# Side-chain choices in a nanobody against a bacterial dioxygenase family protein

The starting design is a nanobody (VHH) that sits against its target, a bacterial phytanoyl-CoA dioxygenase family protein, mainly through CDR2 and CDR3. All structures and outcomes here are computed rather than measured, so real binding may differ.

Target sequence: MNEDQKYFFDVTGYLVLEDLLTHDHCEQLVEAINRIAETPVAQLPKGVSYSTPSPNEISVGDLTSADPIFANLIDLPPVIDILKAIINPKLRLEISYARIRRRGYAGLEIHGGGDGVDPIFSYHHFNGQIYSAHTVVAFNLTDVSEEEGGFVCIPGSHKANFSLPLDRRGFKNGKIDTSLLRSVPCKAGSAVIFTEALSHGATPWENDRERVNLFYKYNHAGIKWRNFWPSKEALERMTPSQRSFYSEVGSDPREKRIPHLGR

Starting nanobody: EVQLVESGGGLVQPGGSLRLSCAASGFTFRSYIMHWVRQAPGKGLEWIGRIWVSGYTNYAPSLKSLVTISRDNSKNTLYLQMNSLRAEDTATYYCVRTGTRDSDFLFPHWGQGTTVTVSS

Computed backbone of the complex, before any changes:
Amino acid sequence: MNEDQKYFFDVTGYLVLEDLLTHDHCEQLVEAINRIAETPVAQLPKGVSYSTPSPNEISVGDLTSADPIFANLIDLPPVIDILKAIINPKLRLEISYARIRRRGYAGLEIHGGGDGVDPIFSYHHFNGQIYSAHTVVAFNLTDVSEEEGGFVCIPGSHKANFSLPLDRRGFKNGKIDTSLLRSVPCKAGSAVIFTEALSHGATPWENDRERVNLFYKYNHAGIKWRNFWPSKEALERMTPSQRSFYSEVGSDPREKRIPHLGR
Amino acid sequence: EVQLVESGGGLVQPGGSLRLSCAASGFTFRSYIMHWVRQAPGKGLEWIGRIWVSGYTNYAPSLKSLVTISRDNSKNTLYLQMNSLRAEDTATYYCVRTGTRDSDFLFPHWGQGTTVTVSS
Repeated sequence: MNEDQKYFFDVTGYLVLEDLLTHDHCEQLVEAINRIAETPVAQLPKGVSYSTPSPNEISVGDLTSADPIFANLIDLPPVIDILKAIINPKLRLEISYARIRRRGYAGLEIHGGGDGVDPIFSYHHFNGQIYSAHTVVAFNLTDVSEEEGGFVCIPGSHKANFSLPLDRRGFKNGKIDTSLLRSVPCKAGSAVIFTEALSHGATPWENDRERVNLFYKYNHAGIKWRNFWPSKEALERMTPSQRSFYSEVGSDPREKRIPHLGR
Repeated sequence: EVQLVESGGGLVQPGGSLRLSCAASGFTFRSYIMHWVRQAPGKGLEWIGRIWVSGYTNYAPSLKSLVTISRDNSKNTLYLQMNSLRAEDTATYYCVRTGTRDSDFLFPHWGQGTTVTVSS
């Protein structure tokens, strides 16, 4: 992470990495997601499912259990270099999932930021180091222009003392009712990295082409938030580097210096 | 323990109206996104709509003019008002809770459902 990236992330709460995935790689990932979403859940790998919270959106997870193509995104060097600088030298992957959004998708209201942030999602600075305990990597598999919206946030809100008022978080006439909002346009093969402490959401989607994203959420090595583990079979297909992101919580070397009574 | 209990189902004539309720307990109701989902006999699940923490609502396009979702945070209760009922609205109606984050939509909590029958 260079000094310009560090300053931008500290000020805004997000960062964009360009050219992480090729066009062909994005197409392969989209095809794999669509195949999962078209497969009966009973025939999917253990731990893999999808949901349709509305007709115009599909969520697919757990991705890294579904196919090695998704596991290969766990440890991308340009991404990991950023995450180690803003989270911790040792990382855990909390969850991976995909979102398919179609024309008529109503958006995702603004959430995160302010005094309602769970401490495990907090953003801190100590001795010149950033500590973003829970950080999202949002891979864009499809293009999103500034006019189309897509991912939106309130830059700097990861340091806000107060949450956005509830009546300002929803979409009014297809728009979020605050002048603080910024859209973050992205090309296919890029990623947005943001702290979960940031106030963020997604605009309605009114285009005929699908908007497709992958989300990989990383923790500090001492944090496990969801009660989820990849299957034994999924872990066996991973490289040692990929598996290291699913280490046990409490792998502090000091644990071995305190003997267990009767064990 | 999270509990969602639907009520207000029953027999109704075509063209009639019905209001379903969902009583919530075991969690901070006002902090969650709430949905209504239905399943007609022999059919898949059909999403009706949701009400956000902000109070904003979204509906399935085919149902937008026929239904209204509301919530009363002081009573921990979700409502579904249905108007101009048709035989095709015969279904089991479910109250569903999700958290506010995008990933939370993979972890819904379902009620037991209430049955509505529209007899012609």

Numbering is sequential along each chain, with no antibody scheme. In CDR3, the binder's D102 forms salt bridges with target R99 and R101, and its D104 with target R226, while its F105, L106 and F107 supply hydrophobic packing. In CDR2, binder W52, V53 and S54 gather around target E109, and binder R50 pairs with target E57. Framework residue W47 rests on the target loop from P53 to P55.

Each candidate is made from, and compared with, the best design so far, called the parent sequence.

## CDR3 around target Y97 and R226

The first candidate, L106->S, is predicted to bind far more weakly. The leucine lies against target S59 and Y97, both in strands, and with serine the nanobody cannot be placed reliably. A small polar side chain probably cannot replace that hydrophobic packing.

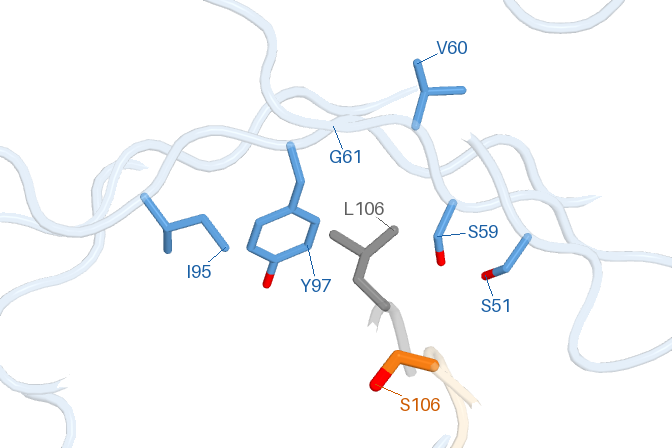
L106->S laid onto the earlier pose near target S59 and Y97, with the old side chain gray, the new one orange and target residues blue. The close-ups each come from a single predicted structure, whose polar contacts are dashed; the text counts only contacts that most of the models share.

With R101->M in the binder, predicted binding is much weaker. The arginine rests against target H111, F121 and W225, close to the like charge of target R226. Methionine removes that repulsion, yet leaves the binding mode uncertain. The flat, charged end of arginine may suit those aromatic neighbors well enough to outweigh it.

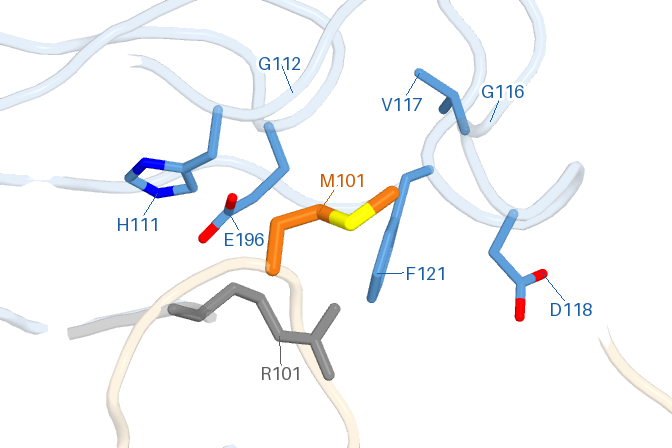
Binder R101->M with target H111, D118, F121 and E196.

The mutation S103->E is computed to be favorable and enters the parent sequence. Serine hydrogen bonds to target K217 and R226. Glutamate forms salt bridges with both and lies along target I95 and Y97, while neighboring binder D102 gains hydrogen bonds to target Y97 and R99. These gains appear to outweigh the approach to the target's acidic E196.

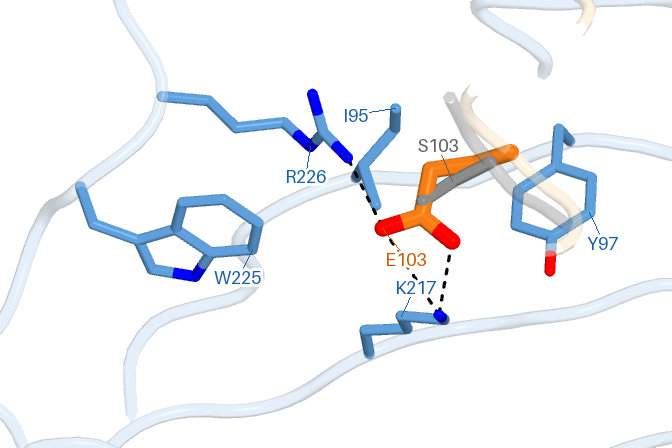
S103->E among target I95, Y97, K217 and R226.

## CDR1, CDR2 and the loop around target E109

Binder S54->H makes the modelled interaction much weaker. Serine hydrogen bonds to target E109 through both its backbone and its hydroxyl. Histidine may be unable to reproduce that geometry, although the resulting complex is too uncertain to show what it does instead.

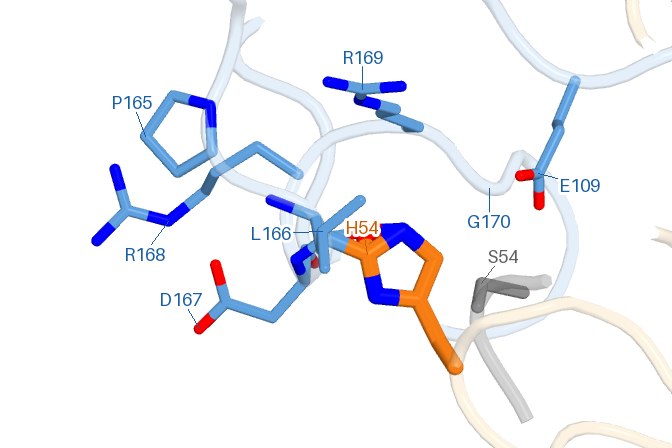
Binder S54->H beside target E109, L166 and R169.

The next candidate combines S31->D with Y56->D and is predicted to bind more tightly, so both are carried forward. Position 31, in CDR1, has no lasting target contact in either form. At 56, tyrosine only grazes target F171 and N173, whereas aspartate settles against target K172, and binder T57 gains a backbone hydrogen bond to that lysine. An acid beside a lysine is a plausible benefit, even with target E109 nearby, but neither mutation is tested alone.

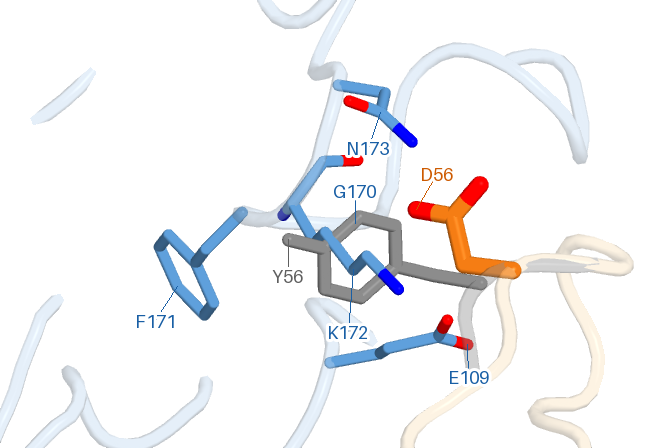
Y56->D with target E109, F171, K172 and N173.

## Along CDR3 and the flanks of CDR2

Predicted binding is far weaker with G99->L. The glycine makes no persistent contact with the target. Leucine reaches target R226, but the nanobody shifts, and binder W52 and T98 lose their packing against target A106 and P53, respectively. Glycine may permit a CDR3 shape that a larger residue disturbs.

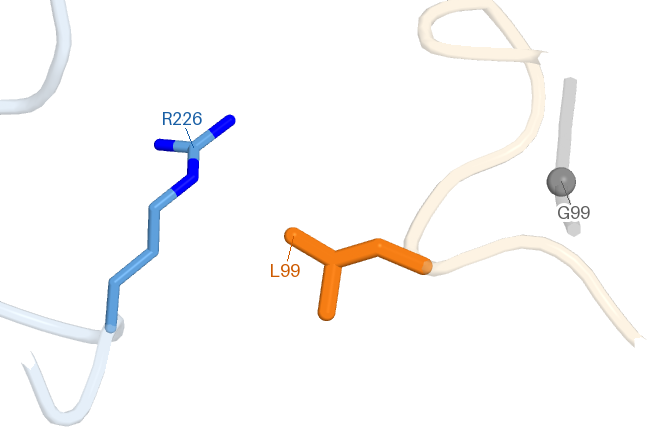
G99->L near target R226, with the old binder laid onto the new pose.

Together, N58->R and G99->Q are computed to be strongly unfavorable. In the parent sequence, N58 only brushes target A106 and K172, and G99 has no regular partner. This candidate has no dependable placement, so its contacts cannot explain the result. Losing the glycine again is a reasonable suspect, though the arginine could also contribute.

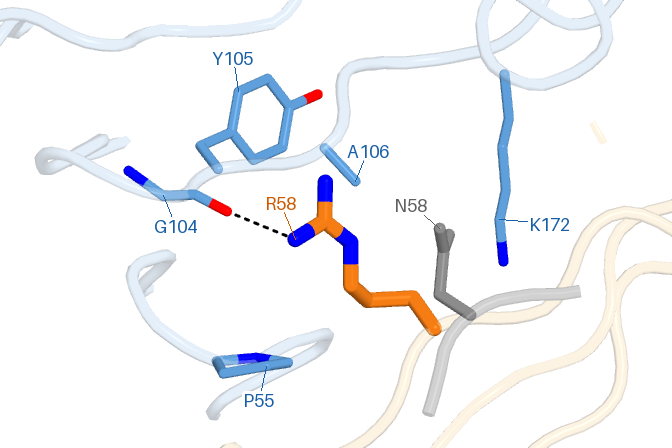
N58->R near target P55, A106 and K172.

Pairing E103->M with F107->L leaves predicted binding about the same, and the parent sequence stays. Methionine gives up the salt bridges to target K217 and R226 but packs against target I95, R226 and F228. Leucine loses the phenylalanine's contacts with I95 and F228 and just skims target S49. Methionine may be taking over that hydrophobic patch, compensating for the lost charge pairing.

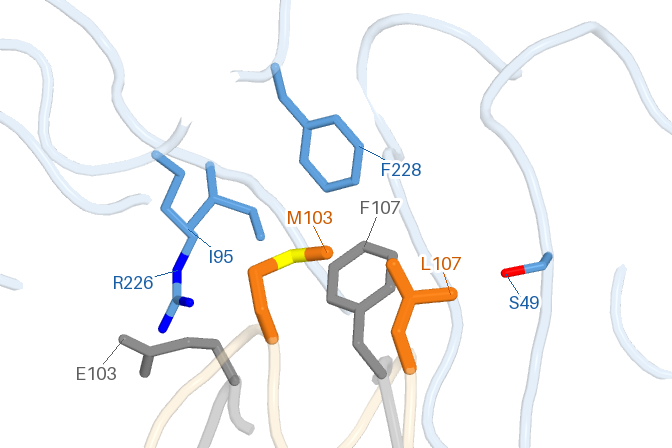
E103->M and F107->L near target S49, I95, R226 and F228, with the old binder laid onto the new pose.

For E103->Q, the modelled interaction gets much weaker. Glutamine is nearly the same shape as glutamate but neutral: the salt bridges disappear, only faint contact with target I95 and K217 remains, and the nanobody moves. Read alongside the methionine candidate, this suggests that the site rewards charge pairing or possibly hydrophobic packing, and a polar amide supplies neither well.

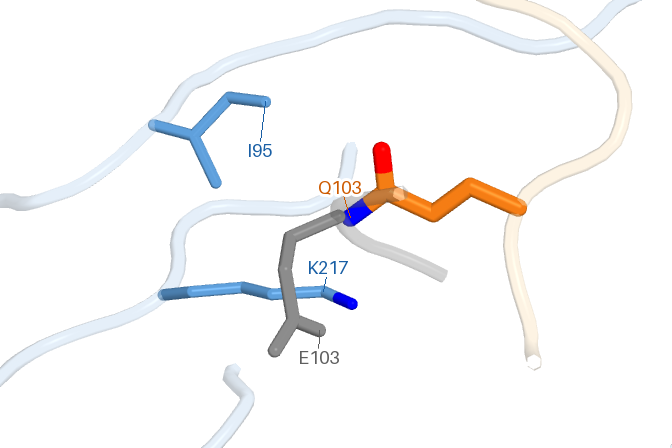
E103->Q near target I95 and K217, with the old binder laid onto the new pose.

A candidate carrying W52->K is predicted to bind far more weakly. Tryptophan spreads across the target loop from A106 to E109, and with lysine no trustworthy arrangement emerges. Lysine could in principle pair with target E109, but a thin, flexible chain is probably a poor substitute for a broad ring.

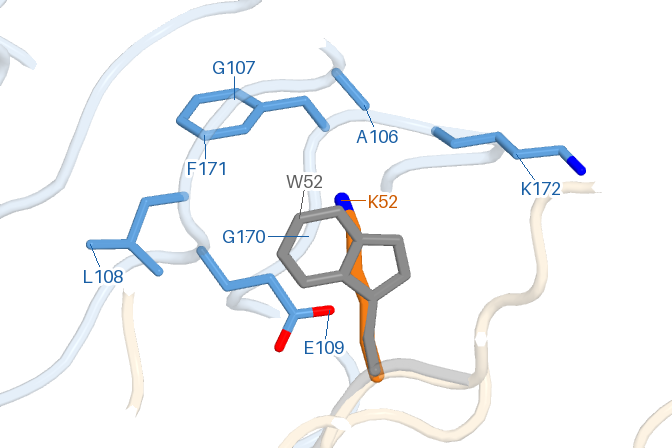
W52->K laid onto the earlier pose, beside target A106, G107, L108 and E109.

With T100->P, predicted binding is stronger, and this candidate becomes the parent sequence. Threonine makes a backbone hydrogen bond to target H111, whereas proline only lightly meets target L108 and H111. Binder W52 and F105 also lose some packing, so the contacts do not explain the gain. Proline restricts the backbone and might hold CDR3 in a suitable shape.

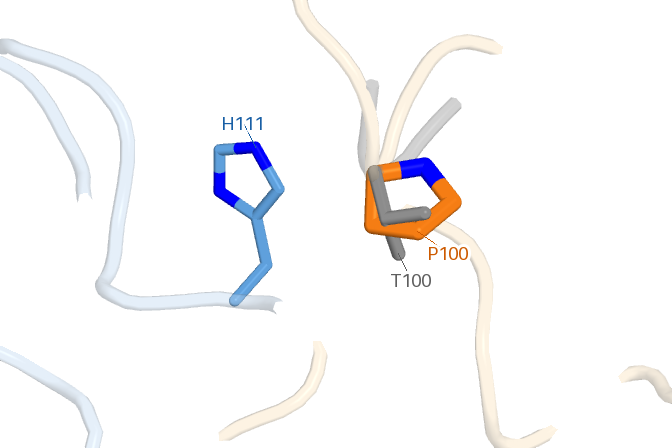
T100->P next to target H111.

## The CDR2 tip and the hydrophobic end of CDR3

The combination of V53->T and N58->L is computed to be unfavorable. Valine packs against target L166, while threonine instead hydrogen bonds to target E109. Leucine at 58 makes firmer contact with target A106 than asparagine does. Trading a hydrophobic contact for polar ones that compete with water may be costly, but the two mutations cannot be separated here.

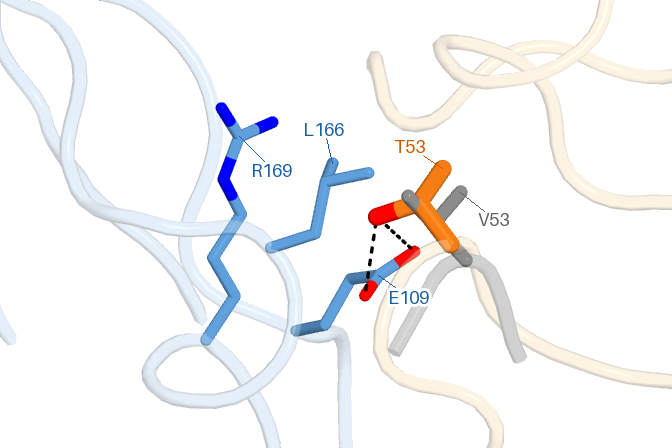
V53->T with target E109, L166 and R169.

When V53->K comes with L106->W, the modelled interaction gets far weaker. Lysine loses target L166 and finds no stable partner. Leucine 106, which in this parent sequence lies along target S59, V60 and G61, gives way to a tryptophan against target I95. The nanobody repositions, and its D102 loses the hydrogen bond to target Y97. Lost packing at 53, excess bulk at 106 or both could be responsible.

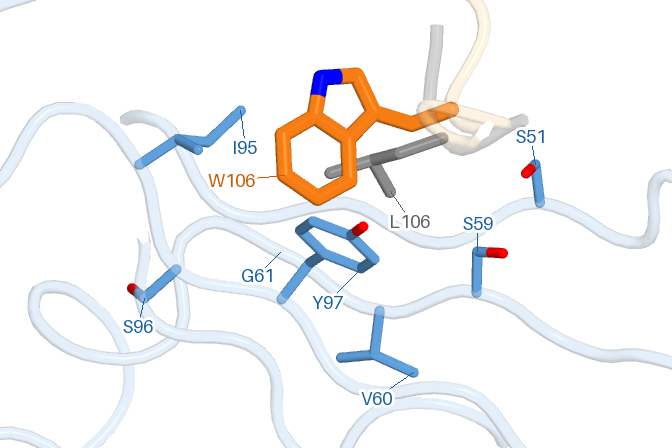
L106->W among target S59, V60, G61, I95 and Y97.

The candidate with binder S54->N is predicted to bind more weakly. Asparagine keeps the backbone hydrogen bond to target E109 but loses the side-chain one. It leans on target L166, while binder V53 leaves L166 for E109. The missing side-chain bond and the displaced valine are both plausible costs.

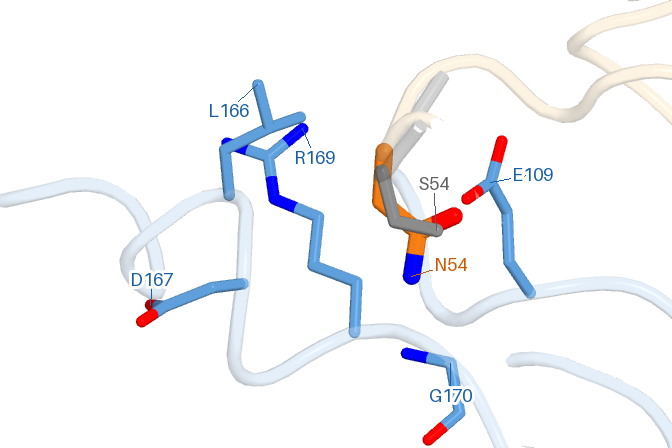
Binder S54->N near target E109, L166 and R169.

Predicted binding is essentially unchanged by binder S54->R with F107->Y, and neither is kept. Arginine retains the backbone hydrogen bond to target E109, replaces the hydroxyl's bond with a salt bridge, and reaches target R169 and G170. Tyrosine sits on target I95 as phenylalanine does. Binder V53 and D56 lose their packing with target L166 and K172, respectively, which may offset the gains. Position 54 thus seems able to take a large residue if its side chain still engages E109.

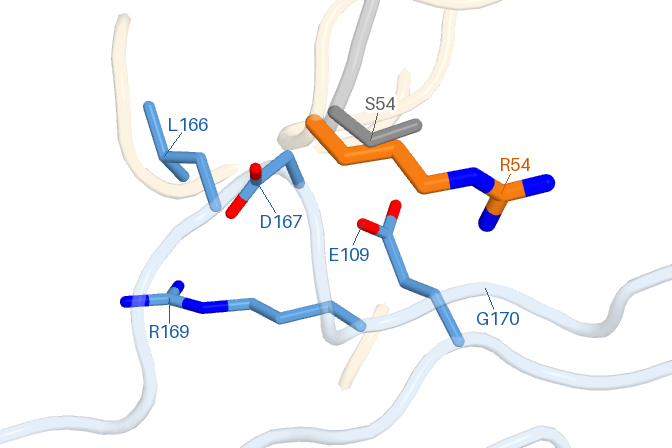
Binder S54->R with target E109, R169 and G170.

The mutation N58->S is computed to be roughly neutral and is not carried forward. Asparagine has only glancing contact with target A106 and K172, and serine keeps a light touch on K172. Binder W52 and F105 regain some packing without a clear benefit. The asparagine side chain appears to contribute little.

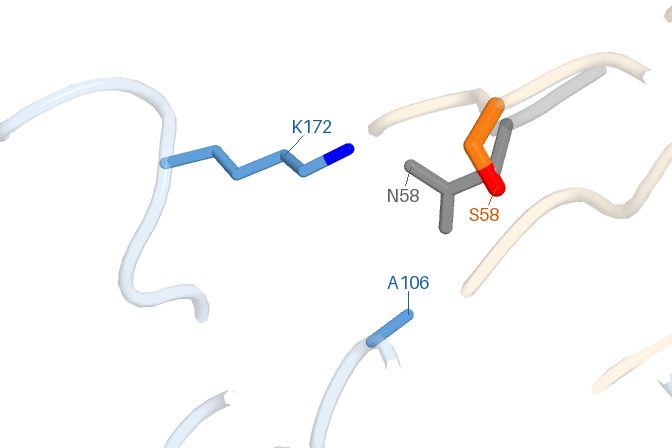
N58->S near target A106 and K172.

## The interface as a whole

The best design in this series carries S31->D, Y56->D, T100->P and S103->E. It is predicted to bind far more tightly than the start, and its interface is modelled with confidence.

Final nanobody: EVQLVESGGGLVQPGGSLRLSCAASGFTFRDYIMHWVRQAPGKGLEWIGRIWVSGDTNYAPSLKSLVTISRDNSKNTLYLQMNSLRAEDTATYYCVRTGPRDEDFLFPHWGQGTTVTVSS

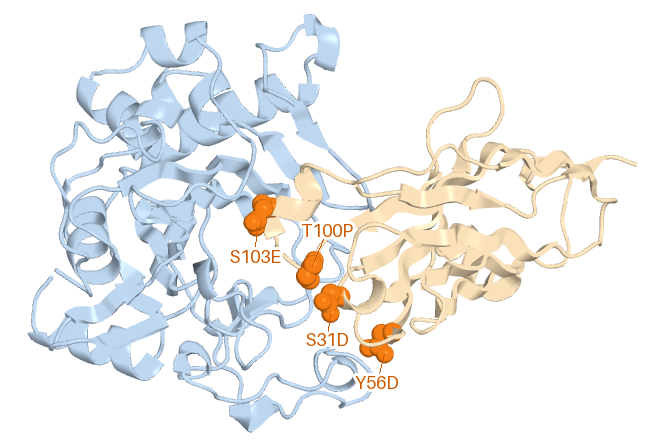
The whole final complex, with the target pale blue, the binder pale orange and the side chains that differ from the start as orange spheres.

In CDR3, the predictions favor an acidic run of D102, E103 and D104 facing the target's basic R99, R101, K217 and R226, although only 103 is varied here. Glutamate there ranks above serine and far above glutamine, while methionine matches it when paired with leucine at 107. Around that run, they favor glycine at binder position 99, proline at 100, arginine at 101 and a medium hydrophobic side chain, leucine, at 106. Position 107 looks more tolerant, on the evidence of paired mutations.

In CDR2, they favor tryptophan at 52 across target L108 and E109, probably valine at 53 against target L166, and a side chain at 54 that bonds to E109, as serine does. Aspartate at 56, beside target K172, is favored together with aspartate at 31 in CDR1, and position 58 accepts asparagine or serine.

For tighter predicted binding, avoid lysine at binder position 52, histidine or asparagine at 54, bulk at 99, methionine at 101, glutamine at 103 and serine at 106, and be cautious about polar residues at 53 or tryptophan at 106.